Biochemist: A phenylalanine near the end of the chain, just ahead of a charged tail, stands out at this site. The target is a bacterial type II toxin-antitoxin mRNA interferase toxin of the RelE/StbE family, and the design is a 92-residue minibinder.

Target: MHRIRVNPIAINDLREIKAYITEELCNPDAAAGIVKKIISRYEQLREYPMMGAELSAVLNVKTDYRYLVSGNYLIFYRVEGEYVSIYRILYGRRDYMRILFGDLPGDEEK

Starting binder: SNKEAKLLAKHFTTYLIIIFLVRETIIEVQEKVKTAKISKKDKKYIVKEAKILRKKFKKLLKVEITNKNFAKHKEKGDKVVRKGKELFDIIN

A model of the two together, with the target as the first chain:
Amino acid sequence: MHRIRVNPIAINDLREIKAYITEELCNPDAAAGIVKKIISRYEQLREYPMMGAELSAVLNVKTDYRYLVSGNYLIFYRVEGEYVSIYRILYGRRDYMRILFGDLPGDEEK
Amino acid sequence: SNKEAKLLAKHFTTYLIIIFLVRETIIEVQEKVKTAKISKKDKKYIVKEAKILRKKFKKLLKVEITNKNFAKHKEKGDKVVRKGKELFDIIN
């Protein structure tokens, strides 16, 4: 079995998803349920690390990233030896995109 | 129309996937160049090119995707990823 490694950025993605649904949509019960479903979805990668779709099948570029879908959320991951590394968990609506894709690490302006 | 709205949703999902990959590609290049066993000339080149890619990424984030402009901006994202991979190949 593979071991799941959740990138700190992906952990923050989950926190922001929960906060957004709780605060902006005023629905804390839905927030907890959605986070639980997302986690349950990527936990399947322990047994089935290749179950997600390849980004290269969607894009015209070579890459070893894959993604899973959980409702309206995309879970980006990569198989790295014995680990499955969860990189990002993103909501698939445009209006949320600015919140999730803030400045790049190492930007001189903060 | 309903068809146009469904197509736009598919385009937006694909665009989100591109934006994800562009961002991760740039980060990987910038992280790896710091410890790369390459000449100072090559390191300088990669750092300069990565800054250009960061500017392109920020422009891609500002685009309002439409059914008409999707293909153009997707191709721009694909090119950023390919350039980042070329830079990564220099590192290795």
């Amino acid at each position: 079995m593979h071991r799941i490694r959740v990138n700190p950025i992906a952990i923050n993605d989950l926190r922001e998803i929960k906060a957004y649904i709780t605060e902006e949509l005023c629905n804390p019960d839905a927030a907890a349920g959605i986070v639980k479903k997302i986690i349950s979805r990527y936990e399947q990668l322990r047994e089935y690390p290749m179950m997600g779709a390849e980004l290269s099948a969607v894009l015209n570029v070579k890459t070893d990233y894959r993604y899973l879908v959980s409702g309206n959320y995309l879970i980006f991951y990569r198989v790295e030896g014995e680990y499955v590394s969860i990189y990002r968990i993103l909501y698939g609506r445009r209006d949320y995109m600015r919140i999730l894709f803030g400045d790049l690490p190492g930007d001189e302006e903060k | 129309s309903n068809k146009e709205a469904k197509l736009l949703a598919k385009h937006f999902t694909t665009y989100l996937i591109i934006i994800f990959l562009v961002r991760e590609t740039i980060i990987e290049v910038q992280e790896k160049v710091k410890t790369a066993k390459i000449s100072k000339k090559d390191k300088k080149y990669i750092v300069k090119e990565a800054k250009i890619l960061r500017k392109k990424f920020k422009k891609l984030l500002k685009v309002e995707i439409t059914n008409k402009n999707f293909a153009k901006h997707k191709e721009k994202g694909d090119k950023v990823v390919r350039k980042g991979k070329e830079l990564f190949d220099i590192i290795n």

How do they fit together?

Structural biologist: Every structure and binding effect here is computed, not measured. That phenylalanine is the target's Phe101. The binder's first helix lies against it and across a hydrophobic surface that includes Leu55, Leu59, Tyr65 and Phe76. The second helix meets the target's tail, and the third its loop around Val61. Each variant is compared with the parent, the best design so far.

Biochemist: What does p.Leu61Met do in the binder's second helix?

Structural biologist: Predicted affinity is about the same, so the parent stays. Leucine rests on the target's Phe101. Methionine also reaches Met97 and Arg98, while binder Glu64 loses its packing against target Arg94, so the longer reach brings no net gain.

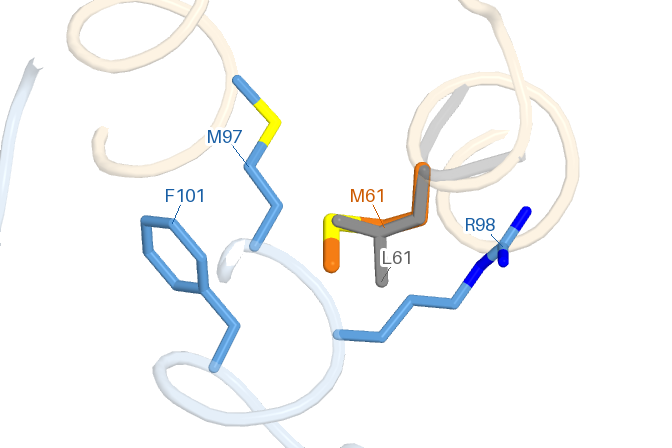
Binder p.Leu61Met beside target Met97, Arg98 and Phe101, with the old side chain gray, the new one orange and target residues blue. Here and below, any dashes link polar atoms that lie close in one sampled model; the text follows the consensus of the predictions, so the two can differ.

Biochemist: And an aromatic ring there, p.Leu61Phe?

Structural biologist: Predicted affinity falls sharply. The variant cannot be placed reliably, so I can only infer that the space beside target Phe101 accepts leucine or flexible methionine more easily than a rigid ring.

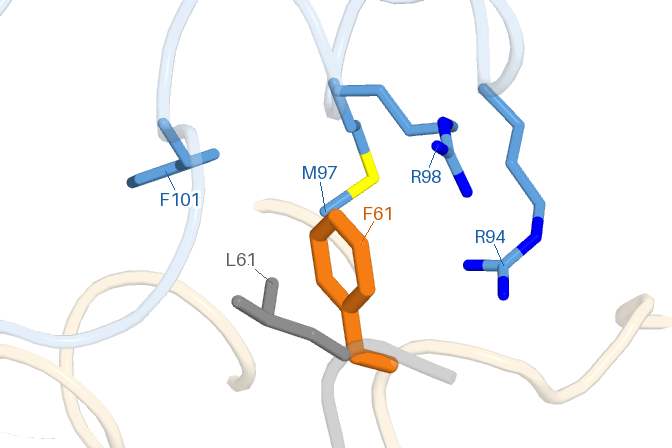
Binder p.Leu61Phe with target Arg94, Met97, Arg98 and Phe101.

Biochemist: How does p.Leu21Trp fare in the first helix?

Structural biologist: It ranks lower. Leucine nestles among the target's Leu55, Leu59, Thr63 and Tyr65. Tryptophan is probably too bulky for that hollow, though its modelled position is uncertain.

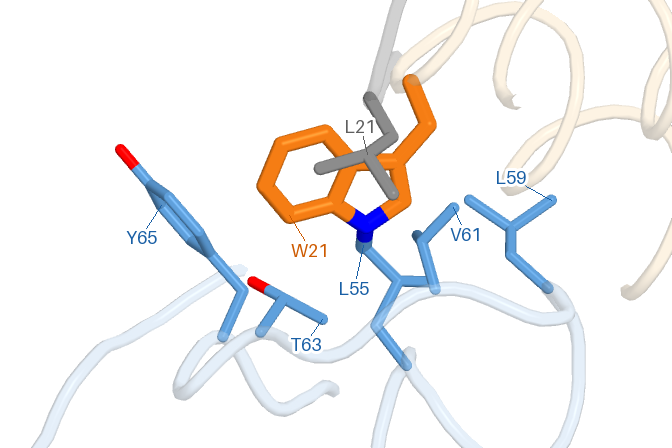
Binder p.Leu21Trp among target Leu55, Leu59, Thr63 and Tyr65.

Biochemist: What about p.Glu64Asp, in the loop after the second helix?

Structural biologist: The ranking hardly moves. Both acids lie against the target's Arg94 and form a salt bridge with it, so the shorter side chain appears to reach well enough. Glutamate stays.

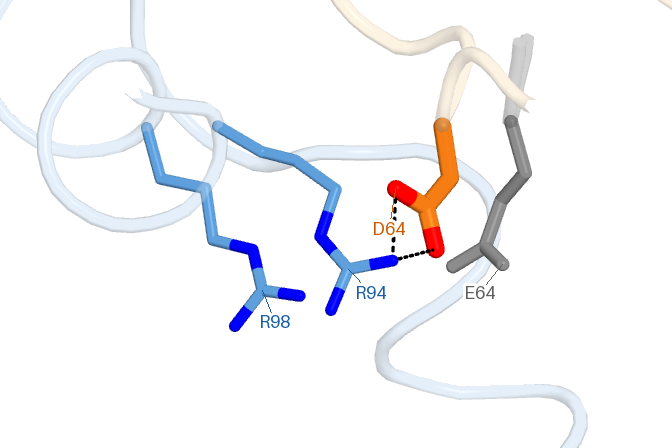
Binder p.Glu64Asp near target Arg94 and Arg98.

Biochemist: Back in the first helix, what happens with p.Phe20Leu?

Structural biologist: The variant is predicted to bind far more weakly. The parent's ring touches target Leu55, Tyr65, Phe76, Tyr87, Arg88 and Phe101, linking strands and helices. There is no trustworthy arrangement for leucine, which is hydrophobic too but probably cannot fill so broad a pocket.

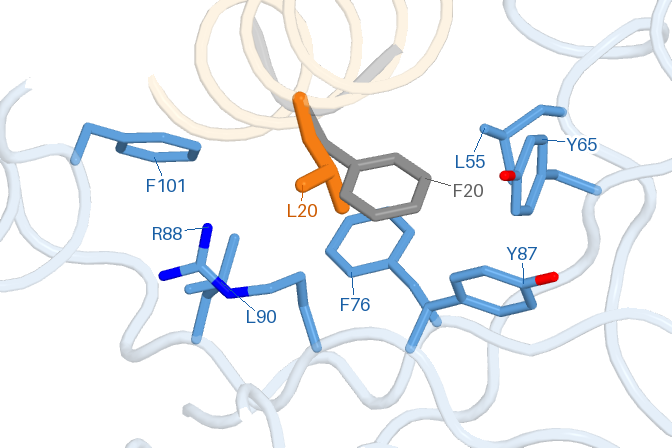
Binder p.Phe20Leu laid onto the parent's pose, among target Leu55, Tyr65, Phe76, Tyr87 and Phe101.

Biochemist: And p.Ile17Glu, a turn away?

Structural biologist: That change is predicted to diminish binding greatly. Isoleucine sits against the target's Leu55, Leu59, Tyr67 and Phe76. The variant's contacts are uncertain, but burying a carboxylate there would likely strip away its water without supplying a countercharge.

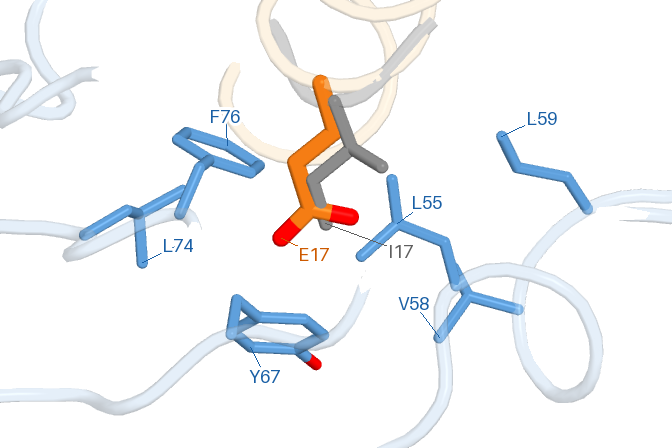
Binder p.Ile17Glu laid onto the parent's pose, with target Leu55, Leu59, Tyr67 and Phe76.

Biochemist: What does p.Phe12Trp do?

Structural biologist: Predicted affinity holds steady, and phenylalanine stays. Early in the first helix, it lies along target Gly92, Arg93, Arg94 and Met97. Tryptophan keeps all but Gly92, suggesting that this spot has room for a larger ring but offers it nothing extra.

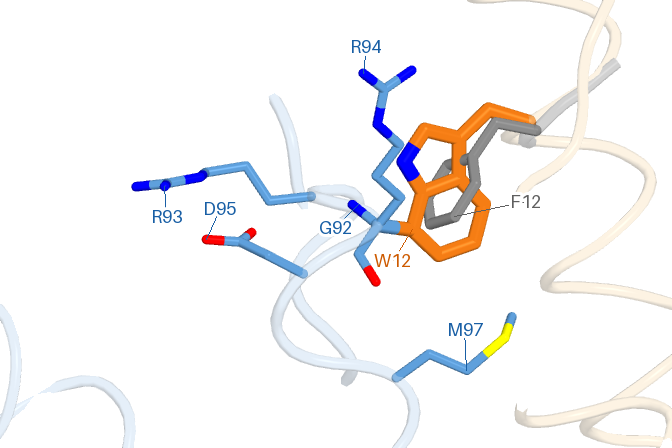
Binder p.Phe12Trp alongside target Gly92, Arg93, Arg94 and Met97.

Biochemist: How about p.Val81Tyr in the third helix?

Structural biologist: It ranks far lower. Valine makes a compact hydrophobic contact with the target's Val61. Tyrosine may crowd that loop, although there is no dependable model of the complex to confirm it.

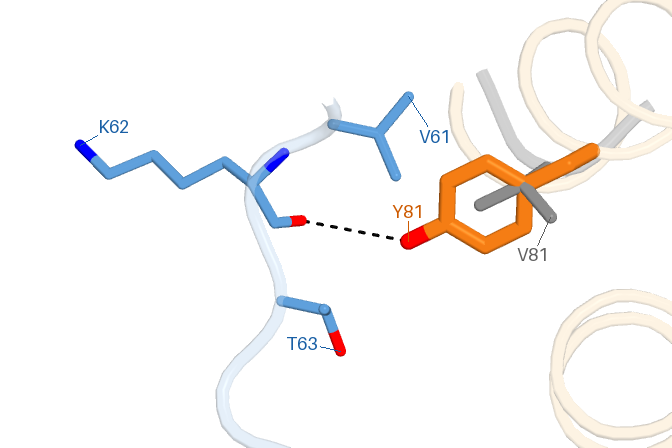
Binder p.Val81Tyr facing target Val61, Lys62 and Thr63.

Biochemist: What comes of reversing a charge in that helix, with p.Asp78Lys?

Structural biologist: Predicted affinity rises, and this variant becomes the parent. Aspartate only grazes the target's Leu59, Asn60 and Val61. Lysine donates a hydrogen bond to the Leu59 backbone and lays its chain against Val61, so reach and a donor group plausibly explain the gain. Elsewhere, binder Arg23 gains a hydrogen bond to the target backbone at Phe101, while binder Arg82 loses one at Asn60.

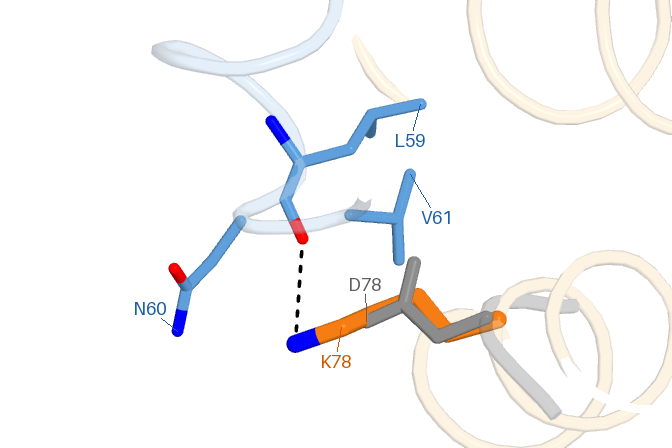
Binder p.Asp78Lys beside target Leu59, Asn60 and Val61.

Biochemist: And p.Glu24Gln in the first helix?

Structural biologist: It is predicted to bind more tightly, so the change is carried forward. Glutamate simply leans on the target's Tyr65, whereas glutamine also forms a hydrogen bond with it. A neutral amide may be easier to shelter against an aromatic ring. The bond from binder Arg23 to target Phe101 drops out of this model.

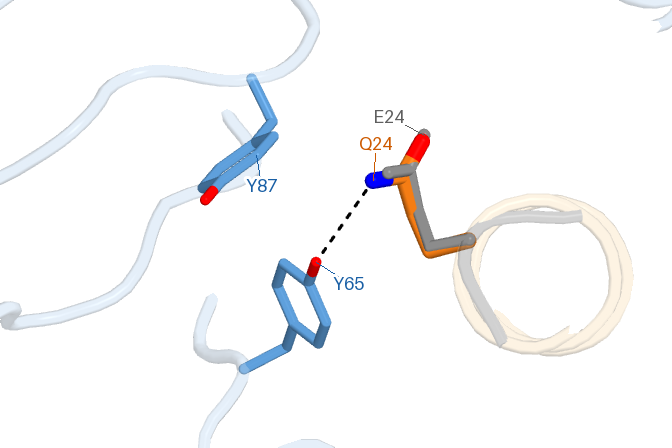
Binder p.Glu24Gln with target Tyr65 and Tyr87.

Biochemist: What about p.Ile18Leu, in the same helix?

Structural biologist: This change is predicted to boost binding and joins the parent. Both isomers touch the target's Leu59, so the contacts don't explain the difference. Leucine's greater preference for helices might contribute.

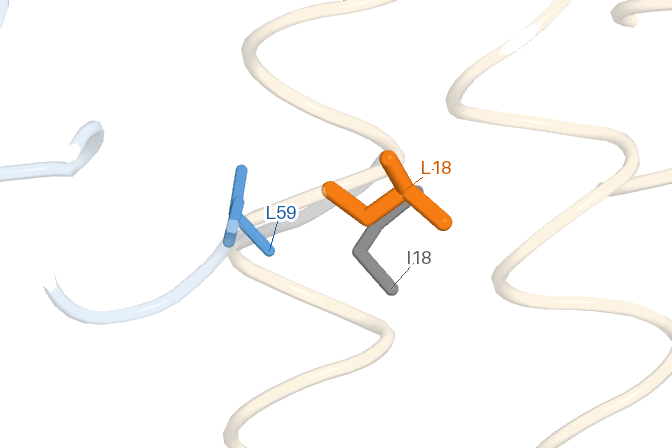
Binder p.Ile18Leu next to target Leu59.

Biochemist: How does p.Lys85Asn fare in the third helix?

Structural biologist: Predicted affinity is higher, making this the new parent. Either residue forms a hydrogen bond to the backbone of target Lys62, and binder Tyr15 loses contact with target Met97, so the contacts offer no clear reason. Removing a positive charge near the target's lysine could help.

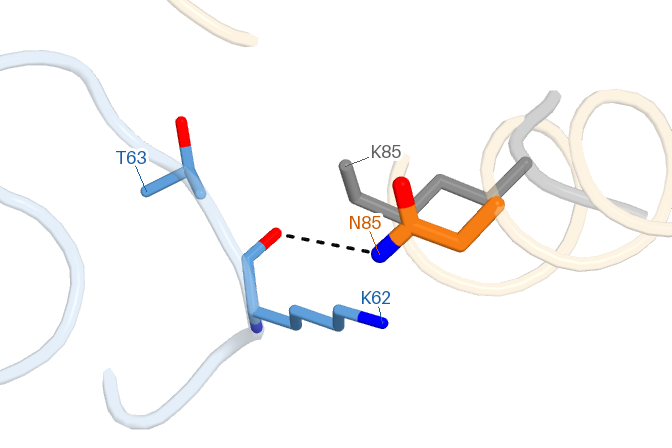
Binder p.Lys85Asn near target Lys62 and Thr63.

Biochemist: And p.Gln30Met, late in the first helix?

Structural biologist: It ranks level with the parent and is not kept. Both side chains merely brush the target's Pro105, so extra hydrophobicity seems to have little to work with. Binder Tyr15 regains target Met97 without evident benefit.

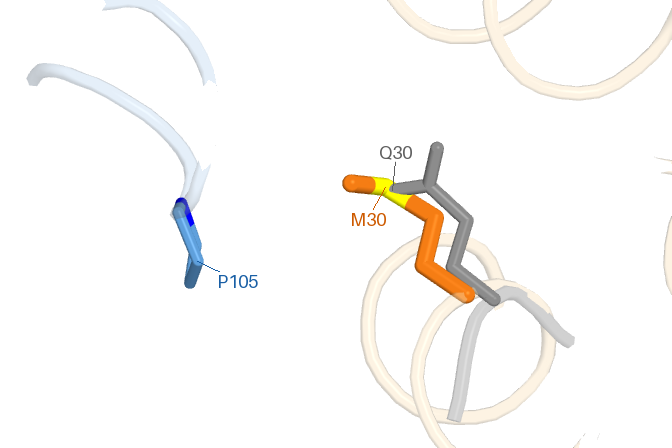
Binder p.Gln30Met near target Pro105.

Biochemist: What if a first-helix side chain is removed, as in p.Arg23Gly?

Structural biologist: Predicted affinity is essentially unchanged. In the current parent, arginine rests on target Phe101 and forms hydrogen bonds to the backbones of Phe101 and Asp103, but it also sits near the target's positive Arg88. Glycine only skims target Leu104, and nearby packing shifts, with binder Leu16 and Phe20 both leaving Phe101. Relief from repulsion may offset the lost contacts.

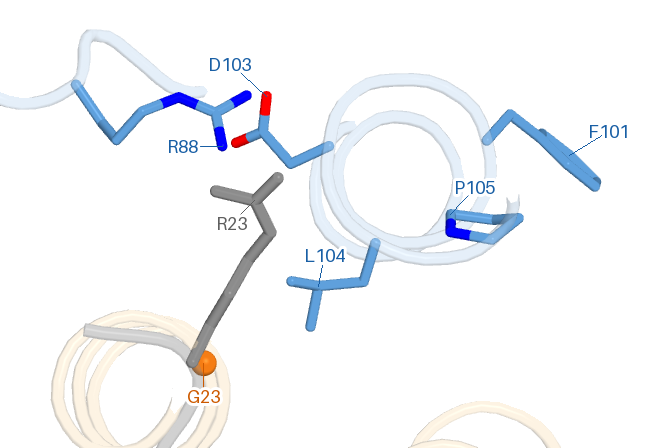
Binder p.Arg23Gly with target Arg88, Phe101, Asp103 and Leu104.

Biochemist: How does p.Arg23Ala compare with the parent?

Structural biologist: The two rank about equally, so arginine remains. Alanine still touches target Phe101, but gives up the hydrogen bonds along with the charge near Arg88, which fits the same trade-off.

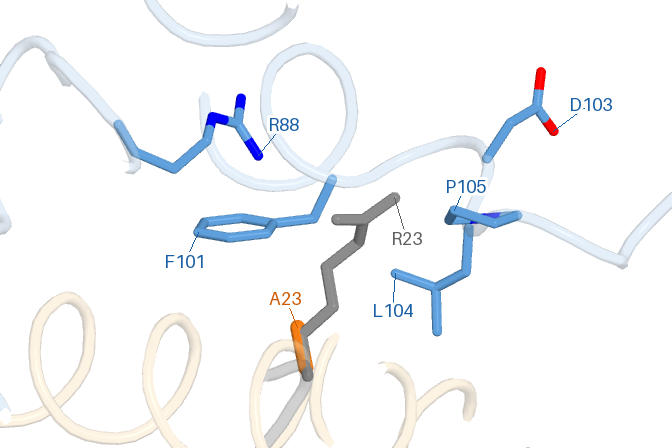
Binder p.Arg23Ala beside target Arg88, Phe101 and Asp103.

Biochemist: What does p.Leu18Phe do?

Structural biologist: Predicted affinity is lower, and leucine stays. The ring keeps the contact with target Leu59 and extends to Val61, but binder Lys78 loses its hydrogen bond to the Leu59 backbone. The added bulk may disturb a neighbour's more useful interaction.

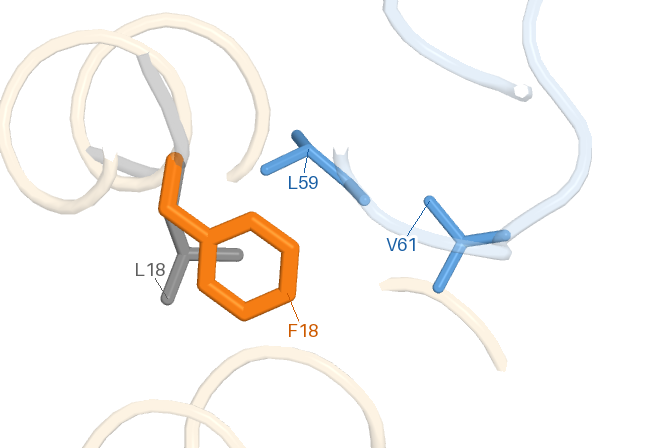
Binder p.Leu18Phe against target Leu59 and Val61.

Biochemist: And next door, p.Ile17Val?

Structural biologist: Predicted binding is much the same, leaving the parent in place. Valine retains target Leu55, Leu59, Tyr67 and Phe76 but loses Leu74, which binder Leu16 picks up. Set beside the glutamate variant, this suggests that hydrophobic character matters more here than exact size.

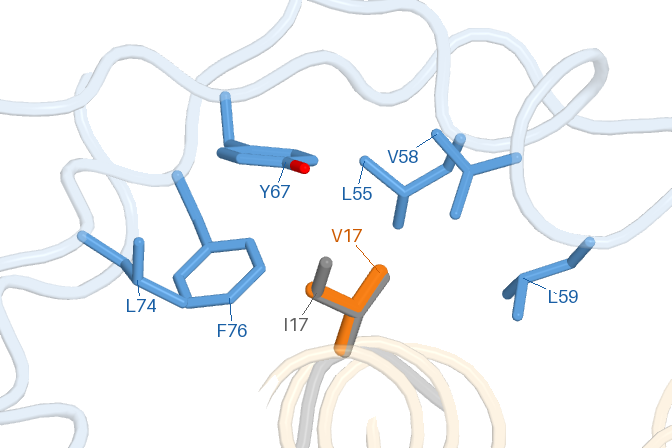
Binder p.Ile17Val among target Leu55, Leu59, Tyr67, Leu74 and Phe76.

Biochemist: What about p.Arg23Gln?

Structural biologist: It ranks alongside the parent and is not carried forward. Glutamine keeps the packing and backbone hydrogen bond at target Phe101 and touches Leu104, while shedding the Asp103 bond and the positive charge. With glycine and alanine also tolerated, this position looks permissive.

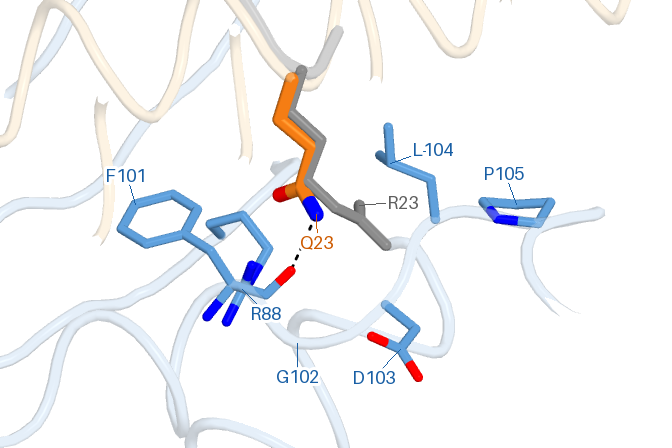
Binder p.Arg23Gln near target Arg88, Phe101, Asp103 and Leu104.

Biochemist: Which design is best overall?

Structural biologist: The one carrying p.Ile18Leu + p.Glu24Gln + p.Asp78Lys + p.Lys85Asn. It ranks far higher than the start, and its interface is predicted with confidence.

Its sequence is: SNKEAKLLAKHFTTYLILIFLVRQTIIEVQEKVKTAKISKKDKKYIVKEAKILRKKFKKLLKVEITNKNFAKHKEKGKKVVRKGNELFDIIN

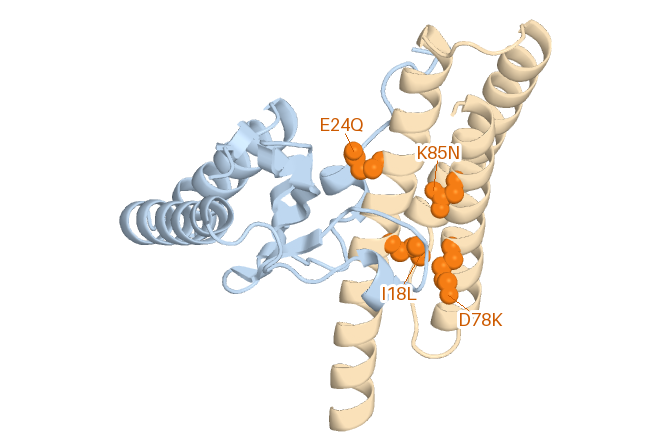
The whole final complex, with the target pale blue, the binder pale orange and the side chains that differ from the start as orange spheres.

Biochemist: So what does this target want from a binder?

Structural biologist: The predictions favor a hydrophobic face on the binder's first helix, matched in size to the surface beneath it. That means an aromatic ring at 20, isoleucine or valine at 17, and leucines at 18 and 21. Leucine or methionine at binder position 61 covers the target's Phe101, and a small valine at 81 suits the target's Val61.

Around that core, they favor hydrogen-bonding side chains: binder Gln24 for target Tyr65, and binder Lys78 and Asn85 for the target backbone at Leu59 and Lys62. Binder positions 12, 23, 30 and 64 tolerate the changes tried. The predictions argue against an acid at 17, a smaller side chain at 20, and aromatic bulk at 18, 21, 61 or 81.